# Mutations in a minibinder directed at the FAD assembly factor SdhE

The surface covered by the binder was a largely helical face of SdhE, an FAD assembly factor from a Gammaproteobacteria bacterium. It combined charged side chains with nonpolar patches and extended to the C-terminal tail. All structures and binding effects described here were computed, not measured.

Target sequence: MDDKEVLWKCRRGTKELDILMLTFYQKFYKTASKSQKNGFIKLLSLEDPIIYDLLLNKISLKDIAVNEIADMIRNMSLKSS

Starting binder, 77 residues: MRLSDREAHELFFRLLLRFFREIGAEEVEEAFQEPEGRRRFRREMRRRFRRYIRGLSPEDRARILRFMRNFLRMLFQ

The predicted pose of the binder on its target:
Amino acid sequence: MDDKEVLWKCRRGTKELDILMLTFYQKFYKTASKSQKNGFIKLLSLEDPIIYDLLLNKISLKDIAVNEIADMIRNMSLKSS
Amino acid sequence: MRLSDREAHELFFRLLLRFFREIGAEEVEEAFQEPEGRRRFRREMRRRFRRYIRGLSPEDRARILRFMRNFLRMLFQ
């Protein structure tokens, strides 16, 4: 999947999710490892209610790569330097 | 009672989602297009977050506002 297709998938029609996905894409995705990029693509394939529950720590998935990306999104504000 | 660091960060993320749900899509777009839009976005986020956290201890409010400032710096860097 090329970067333009990933960017297109960031727009889901739910305002707060669109903002979070686009922010992660612009700030973190482009320099992410191949494993992290694949994890983000898998996260983008989830339905919006599942993404919400994942980001709010109401659920965790079996896929470690997806869980890692969810954690990175939750922690975008913790990077200080 | 003080929030743990994990609890404070989880609260911040819930408040961040609330903020994005409340703010208009045009306000977000303007923040990335024009310096005045960015200044307005920062002011509005500070204003709303101060309201969201009025019930917290002074120490917990300071932590939430610090997370907010870090997020704004990351966003507009």
């Amino acid at each position: 999947m090329d970067d333009k297709e990933v960017l297109w998938k960031c727009r889901r029609g739910t305002k707060e999710l669109d903002i979070l996905m686009l922010t992660f894409y612009q700030k973190f995705y482009k320099t992410a490892s191949k494993s992290q990029k694949n994890g983000f693509i898998k996260l983008l394939s989830l339905e919006d209610p599942i993404i919400y529950d994942l980001l709010l720590n109401k659920i965790s998935l079996k896929d470690i790569a997806v869980n890692e990306i969810a954690d990175m999104i939750r922690n975008m504000s913790l990077k200080s330097s | 009672m003080r929030l743990s660091d994990r609890e404070a960060h989880e609260l911040f993320f819930r408040l961040l989602l609330r903020f994005f749900r409340e703010i208009g899509a045009e306000e977000v777009e303007e923040a990335f297009q024009e310096p005045e839009g960015r200044r307005r976005f920062r002011r509005e986020m500070r204003r709303r977050f101060r309201r969201y956290i009025r019930g917290l201890s002074p120490e917990d409010r300071a932590r939430i506002l610090r997370f907010m400032r870090n997020f704004l710096r990351m966003l507009f860097q």

In the starting model, binder helix 1 lay against the target's Lys15, Glu16, Ile19 and Leu20 and reached Leu55, Leu56 and the stretch from Ile73 to Leu78. Helix 2 touched the target's Ile19, while helix 4 covered its Thr23, Lys27, Phe28 and C-terminal region. Each variant carried a single binder mutation and was compared with the reference, meaning the best design up to that point.

## 1. A25R

A25R gave a better predicted binder. Ala25, in helix 2, had only grazed the target's Lys15. Arginine reached further, forming a salt bridge with the target's Asp18 and packing against its Arg11. The ion pair and added packing probably outweighed both the nearby positive charge of Arg11 and losses elsewhere, including the hydrogen bond from binder Glu10 to target Asn57. This variant became the reference.

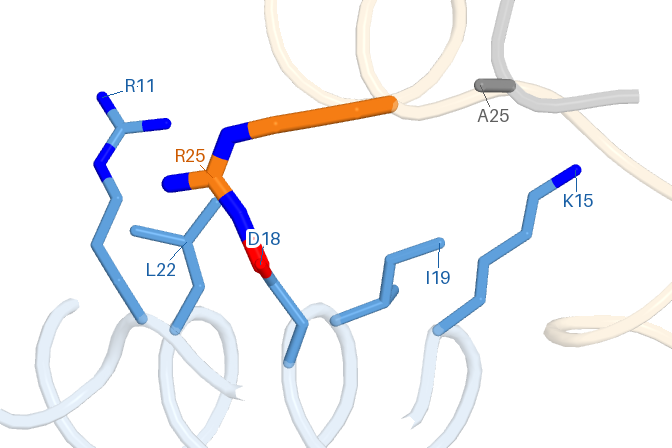
A25R is shown with the old side chain in gray, the new one in orange, and target residues Arg11, Lys15, Asp18, Ile19 and Leu22 in blue. These views use one predicted model apiece and draw its polar contacts as dashes; the description keeps to bonds found in a majority of the models.

## 2. E29F

For the E29F variant, the computed verdict was impaired binding. Neither glutamate nor phenylalanine at this helix 2 position held a steady contact with the target, and binder Arg25 even gained packing against target Lys15. The contacts did not explain the decline, and Glu29 was retained.

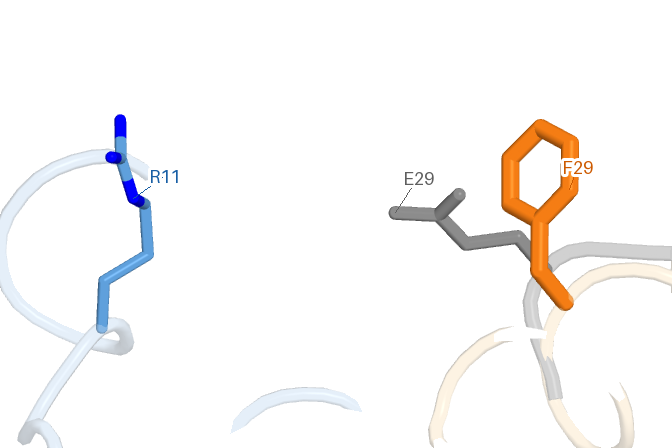
E29F is shown with target Arg11.

## 3. F12N

F12N reduced predicted target engagement relative to the reference. Phe12, in helix 1, had packed against the target's Ser77, and asparagine replaced that packing with a hydrogen bond. Nearby, binder His9 lost its hydrogen bonds to target Ser77 and the Arg74 backbone, along with its packing on Asn75. The new bond apparently did not compensate for the missing ring and the disturbance around His9. The mutation was dropped.

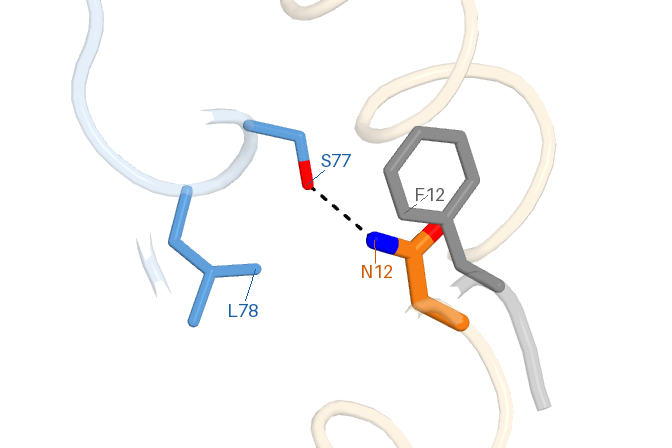
F12N is shown beside target Ser77 and Leu78.

## 4. F12K

F12K produced a far worse binder in the prediction. The reference packed Phe12 on the target's Ser77, but the lysine variant could not be placed reliably on the target, so no new contacts could be assigned. A flexible, charged chain may have been a poor substitute for the ring. Phe12 stayed.

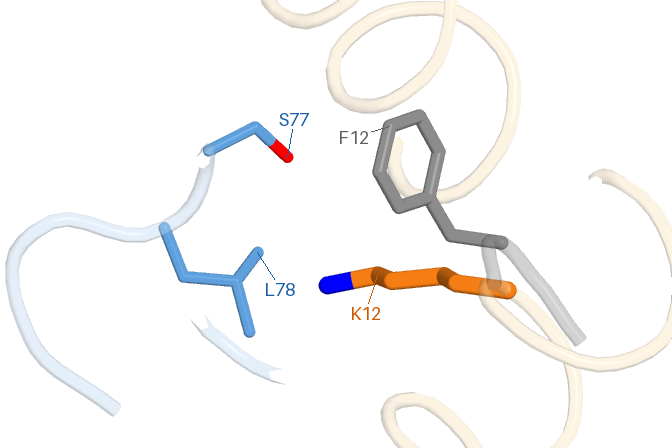
F12K is shown with target Ser77 and Leu78.

## 5. Q77H

The Q77H variant was predicted to be impaired. Both glutamine and histidine, at the binder's C-terminus, made only marginal contact with the target's Lys27. In helix 4, binder Phe71 lost its packing on target Met76, and binder Met74 exchanged target Phe28 for Thr23. The cost may therefore have been indirect, arising from a shift in that helix. Gln77 was kept.

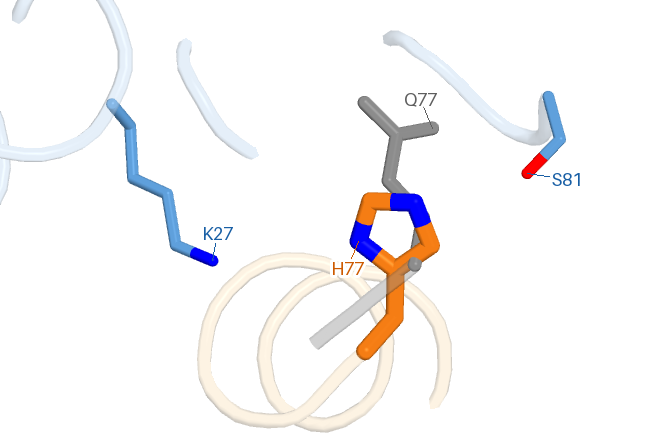
Q77H is shown near target Lys27 and Ser81.

## 6. L17Y

With L17Y, modelled engagement fell far below that of the reference. Leu17, in helix 1, had rested against the target's Glu16 and Tyr52. The tyrosine variant yielded no dependable bound arrangement. A larger, rigid side chain may not have fitted the space occupied by leucine, although no contacts were available to confirm this. The mutation was discarded.

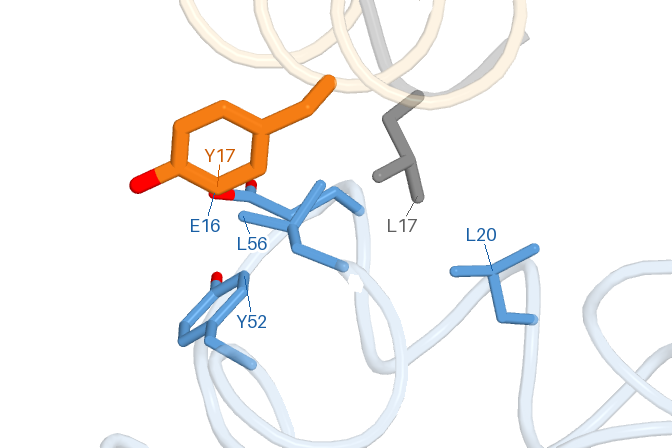
L17Y is shown among target Glu16, Leu20, Tyr52 and Leu56.

## 7. G37A

G37A made for a better computed binder. Position 37 lay in helix 3 and had no stable target contact as either residue. In helix 2, however, Arg25 gained a hydrogen bond to the backbone of target Asp18, and Glu29 began to pack on target Leu22. Alanine favors helices more than glycine does, so it may have steadied the fold behind the interface. This variant, which retained A25R, became the reference.

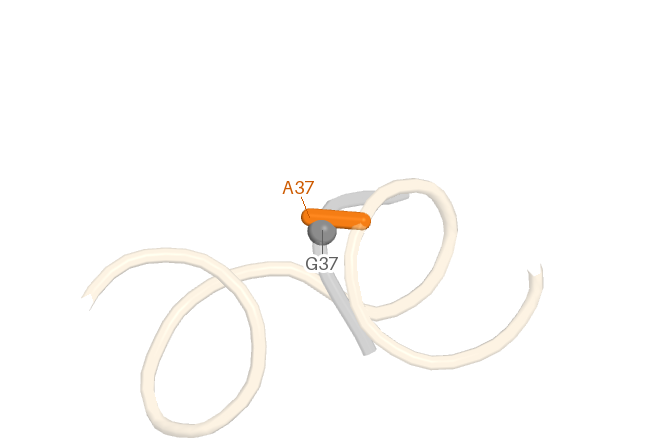
G37A is shown with no target residue close enough to be drawn.

## 8. F12Y

The prediction for F12Y was an equivalent binder. Tyrosine packed against the target's Ser77 as phenylalanine had. Binder His9 lost its hydrogen bond to that serine, while binder Asn70 gained packing against it, among other small exchanges. The position appeared to tolerate a hydroxyl when the ring was preserved. With no clear gain, the reference was unchanged.

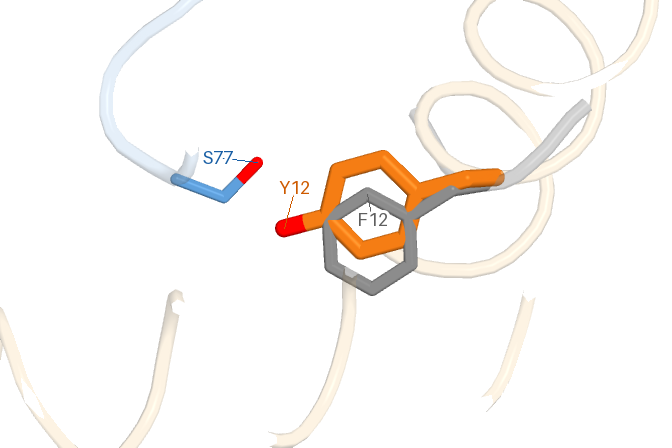
F12Y is shown against target Ser77.

## 9. F12M

F12M lowered predicted engagement. Methionine did not maintain the packing of Phe12 on the target's Ser77. Binder His9 also lost its hydrogen bonds to target Ser77 and the Arg74 backbone, forming one to Asn75 instead. Because methionine is nonpolar, the result suggested that hydrophobicity alone was insufficient and that the flat aromatic shape mattered. The mutation was not adopted.

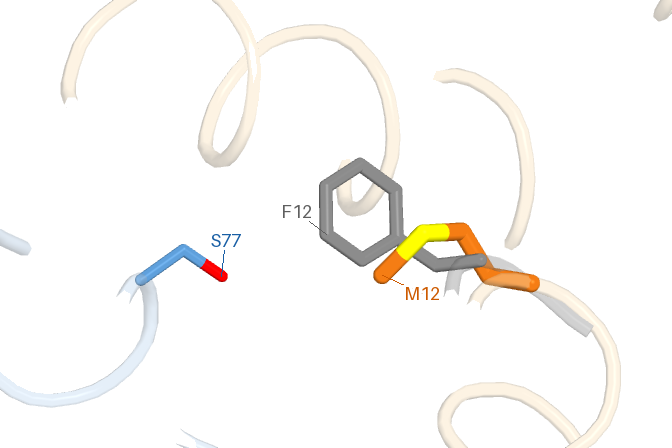
F12M is shown with target Ser77.

## 10. F12E

F12E yielded a much poorer predicted binder. Glutamate made no lasting target contact where Phe12 had packed on Ser77. Binder His9 again lost its bond to that serine, and binder Phe13 and Phe20 lost packing on target Ile73 and Leu20, respectively. Taken together, the position 12 variants pointed to a preference for an aromatic ring, with charge of either sign the most costly. Phe12 was retained.

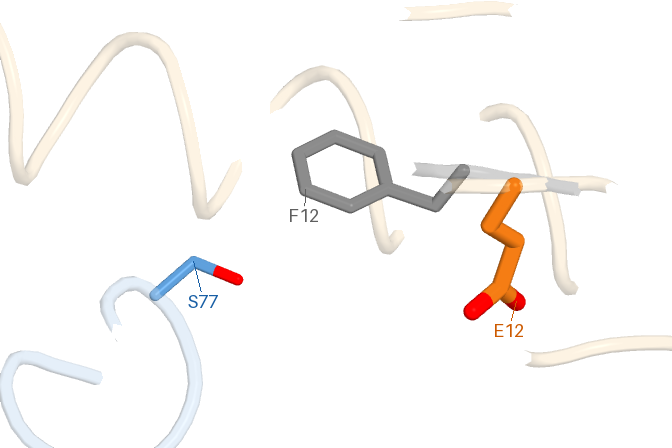
F12E is shown near target Ser77.

## 11. F20N

The F20N variant was severely impaired in the computed comparison. Phe20, in helix 1, had packed on the target's Glu16, Ile19 and Leu20. The smaller, polar asparagine still touched Glu16 and Ile19 but no longer reached Leu20. The backbone hydrogen bonds linking binder Arg21 and Ile23 to target Lys15 also disappeared. The ring probably both covered a nonpolar patch and held the adjoining turn in place, and it was kept.

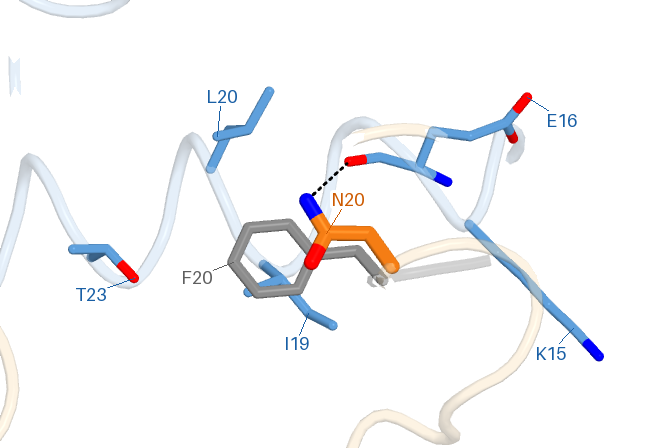
F20N is shown with target Lys15, Glu16, Ile19, Leu20 and Thr23.

## 12. R25G

R25G sharply reduced modelled engagement. Arg25 had packed against the target's Arg11, Asp18 and Leu22, and had formed both a salt bridge to Asp18 and a hydrogen bond to its backbone. Glycine made only a faint contact with target Ile19. A new salt bridge between binder Glu29 and target Arg11 did not rescue the variant. Loss of the arginine contacts was the likely cause, perhaps compounded by glycine loosening helix 2. Arg25 stayed.

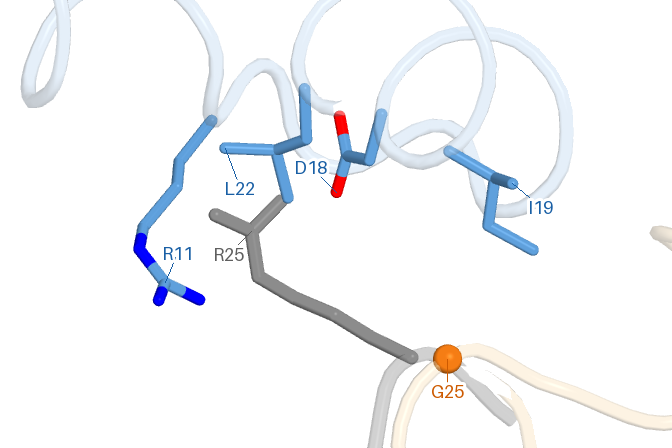
R25G is shown with target Arg11, Asp18, Ile19 and Leu22.

## 13. R14K

R14K brought no appreciable change in predicted binding. Arginine and lysine at this helix 1 position both packed on the target's Leu56, and the rest of the interface was undisturbed. Either long, basic side chain appeared able to supply this contact. The reference kept Arg14.

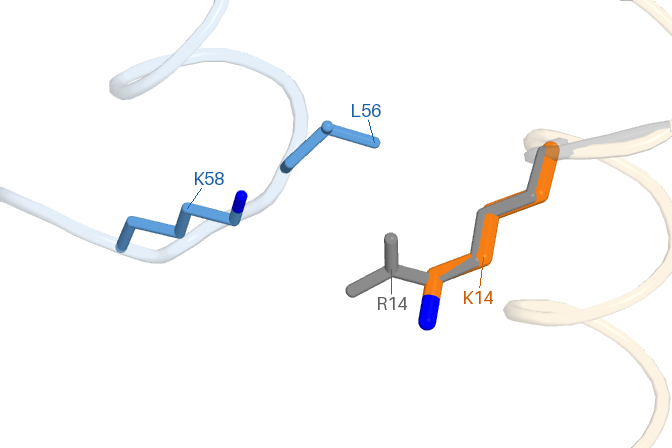
R14K is shown beside target Leu56 and Lys58.

## 14. F13Q

The F13Q variant was computed to be about equivalent to the reference. Phe13, in helix 1, had packed against the target's Leu20, Leu55, Leu56, Ile73 and Arg74. Glutamine kept only the packing on Arg74 but added a hydrogen bond to its backbone. Meanwhile, binder Leu17, Phe20 and Ile23 gained contacts with target Leu56, Thr23 and Ile19, respectively. The new bond and this repacking may have offset the loss of the ring. The mutation was not carried forward.

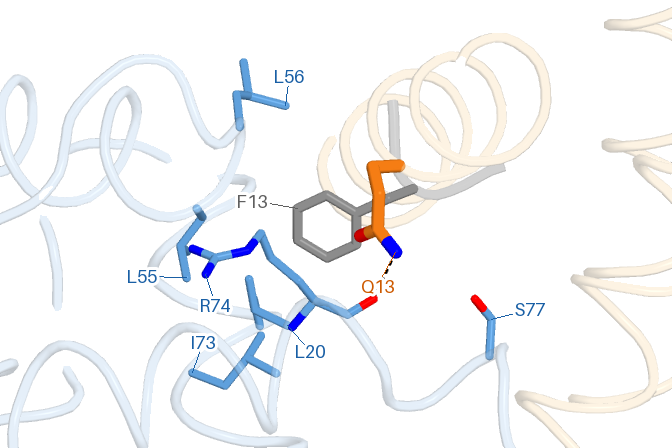
F13Q is shown among target Leu20, Leu55, Leu56, Ile73, Arg74 and Ser77.

## 15. M74V

M74V improved predicted engagement over the reference. Met74, in helix 4, had packed on the target's Lys27, Phe28 and Met76. Valine preserved the backbone hydrogen bond to Lys27 and the packing on Phe28, and reached Lys79 while giving up the other packing contacts.

Elsewhere, binder Phe20 gained target Thr23, and binder Ile23 and Arg25 gained target Ile19, although binder Phe13, Val28 and Leu75 lost contacts. The compact side chain may have let the binder settle more favorably, but the mixed changes did not establish a single cause. This variant became the reference, with A25R and G37A retained.

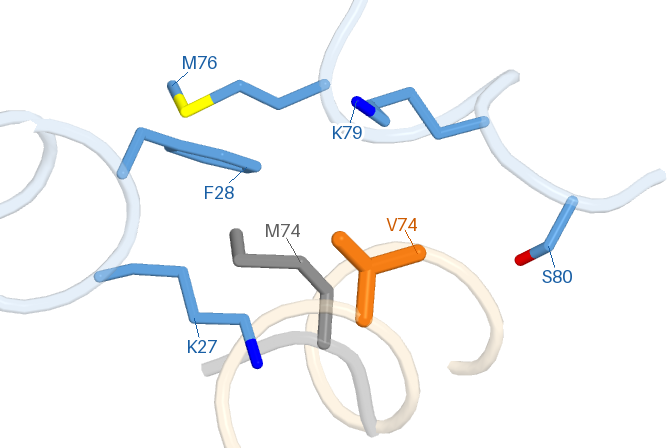
M74V is shown with target Lys27, Phe28, Met76, Lys79 and Ser80.

## 16. R25Y

R25Y gave a far worse binder in the model. Tyrosine packed on the same target residues as arginine, namely Arg11, Asp18, Ile19 and Leu22, but could not form the salt bridge to Asp18. Relief of the like-charge approach to Arg11 was evidently no compensation. Alongside the alanine and glycine results, this suggested that the ion pair mattered more than simply filling the site. Arg25 was kept.

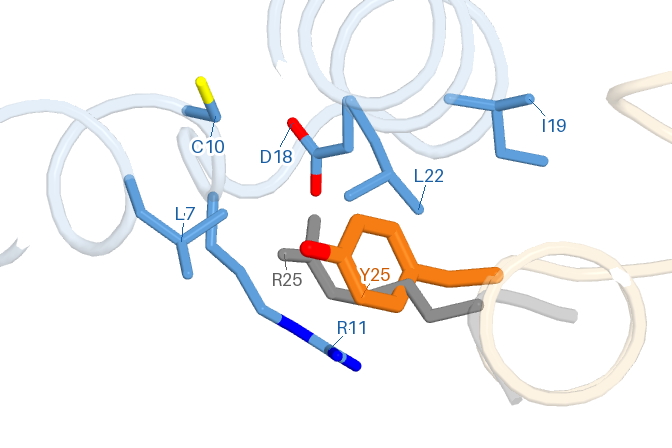
R25Y is shown with target Leu7, Cys10, Arg11, Asp18, Ile19 and Leu22.

## 17. F13Y

For F13Y, the predicted verdict was strongly impaired binding. Tyrosine kept the packing on target Ile73 and Arg74, gained Leu20 and hydrogen-bonded to the Ile73 backbone, but lost Leu55 and Leu56. Binder Phe20, Ile23 and Arg25 also lost packing on target Thr23, Ile19 and Asp18, respectively. Since glutamine had been tolerated, neither polarity nor the lost leucine contacts alone explained the result. The rigid ring, lengthened by a hydroxyl, may have displaced the binder where flexible glutamine could adapt. The mutation was rejected.

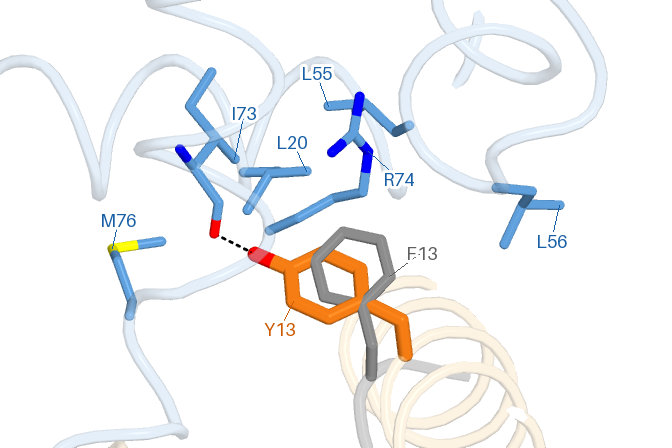
F13Y is shown among target Leu20, Leu55, Leu56, Ile73, Arg74 and Met76.

## 18. I23V

I23V weakened computed engagement relative to the reference. Ile23, in the loop between helices 1 and 2, had packed on the target's Ile19 and made a backbone hydrogen bond to its Lys15. Valine maintained neither contact, and the neighboring helices repacked. Its shorter side chain probably failed to reach Ile19, letting the loop drift from Lys15. Ile23 was retained.

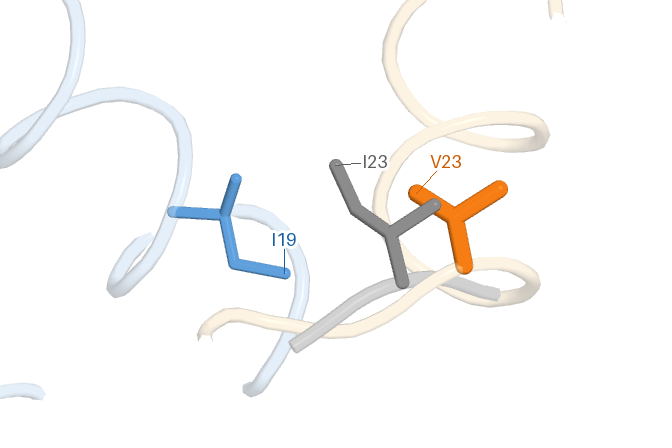
I23V is shown with target Ile19.

## Final design and the preferences of the SdhE surface

The best design was variant 15, which combined A25R, G37A and M74V. It was predicted to bind far better than the starting design, with a confidently modelled interface.

Final sequence: MRLSDREAHELFFRLLLRFFREIGREEVEEAFQEPEARRRFRREMRRRFRRYIRGLSPEDRARILRFMRNFLRVLFQ

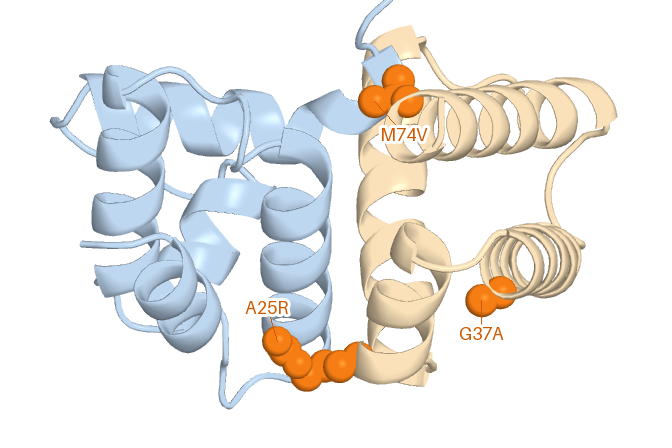
The whole final complex is shown with the target in pale blue, the binder in pale orange, and the side chains that differ from the start as orange spheres.

The predictions favored a long, positive side chain at binder position 25 to pair with target Asp18. They also favored nonpolar coverage of the adjoining surface, with binder Phe20 over target Ile19 and Leu20, Ile23 against Ile19, and Leu17 against Glu16 and Tyr52. Binder Arg21, which was not varied, formed a salt bridge with Glu16 and joined Ile23 in backbone hydrogen bonds to target Lys15.

Toward the target's C-terminus, the models preferred an aromatic ring at binder position 12 against Ser77, beside the hydrogen bonds of binder His9, and a compact valine at position 74 against target Phe28. Binder position 13 accepted phenylalanine or glutamine, and position 14 arginine or lysine. Away from the interface, helix-forming alanine was favored over glycine at position 37.

The largest predicted penalties in the binder came from a charge at position 12, tyrosine at 13 or 17, asparagine at 20, and glycine or tyrosine at 25. Asparagine or methionine at 12, valine at 23, phenylalanine at 29 and histidine at 77 were also disfavored. New hydrogen bonds at positions 12 and 13 brought no predicted gain, so the models favored preserving close packing and the salt bridge to target Asp18 over adding polar contacts.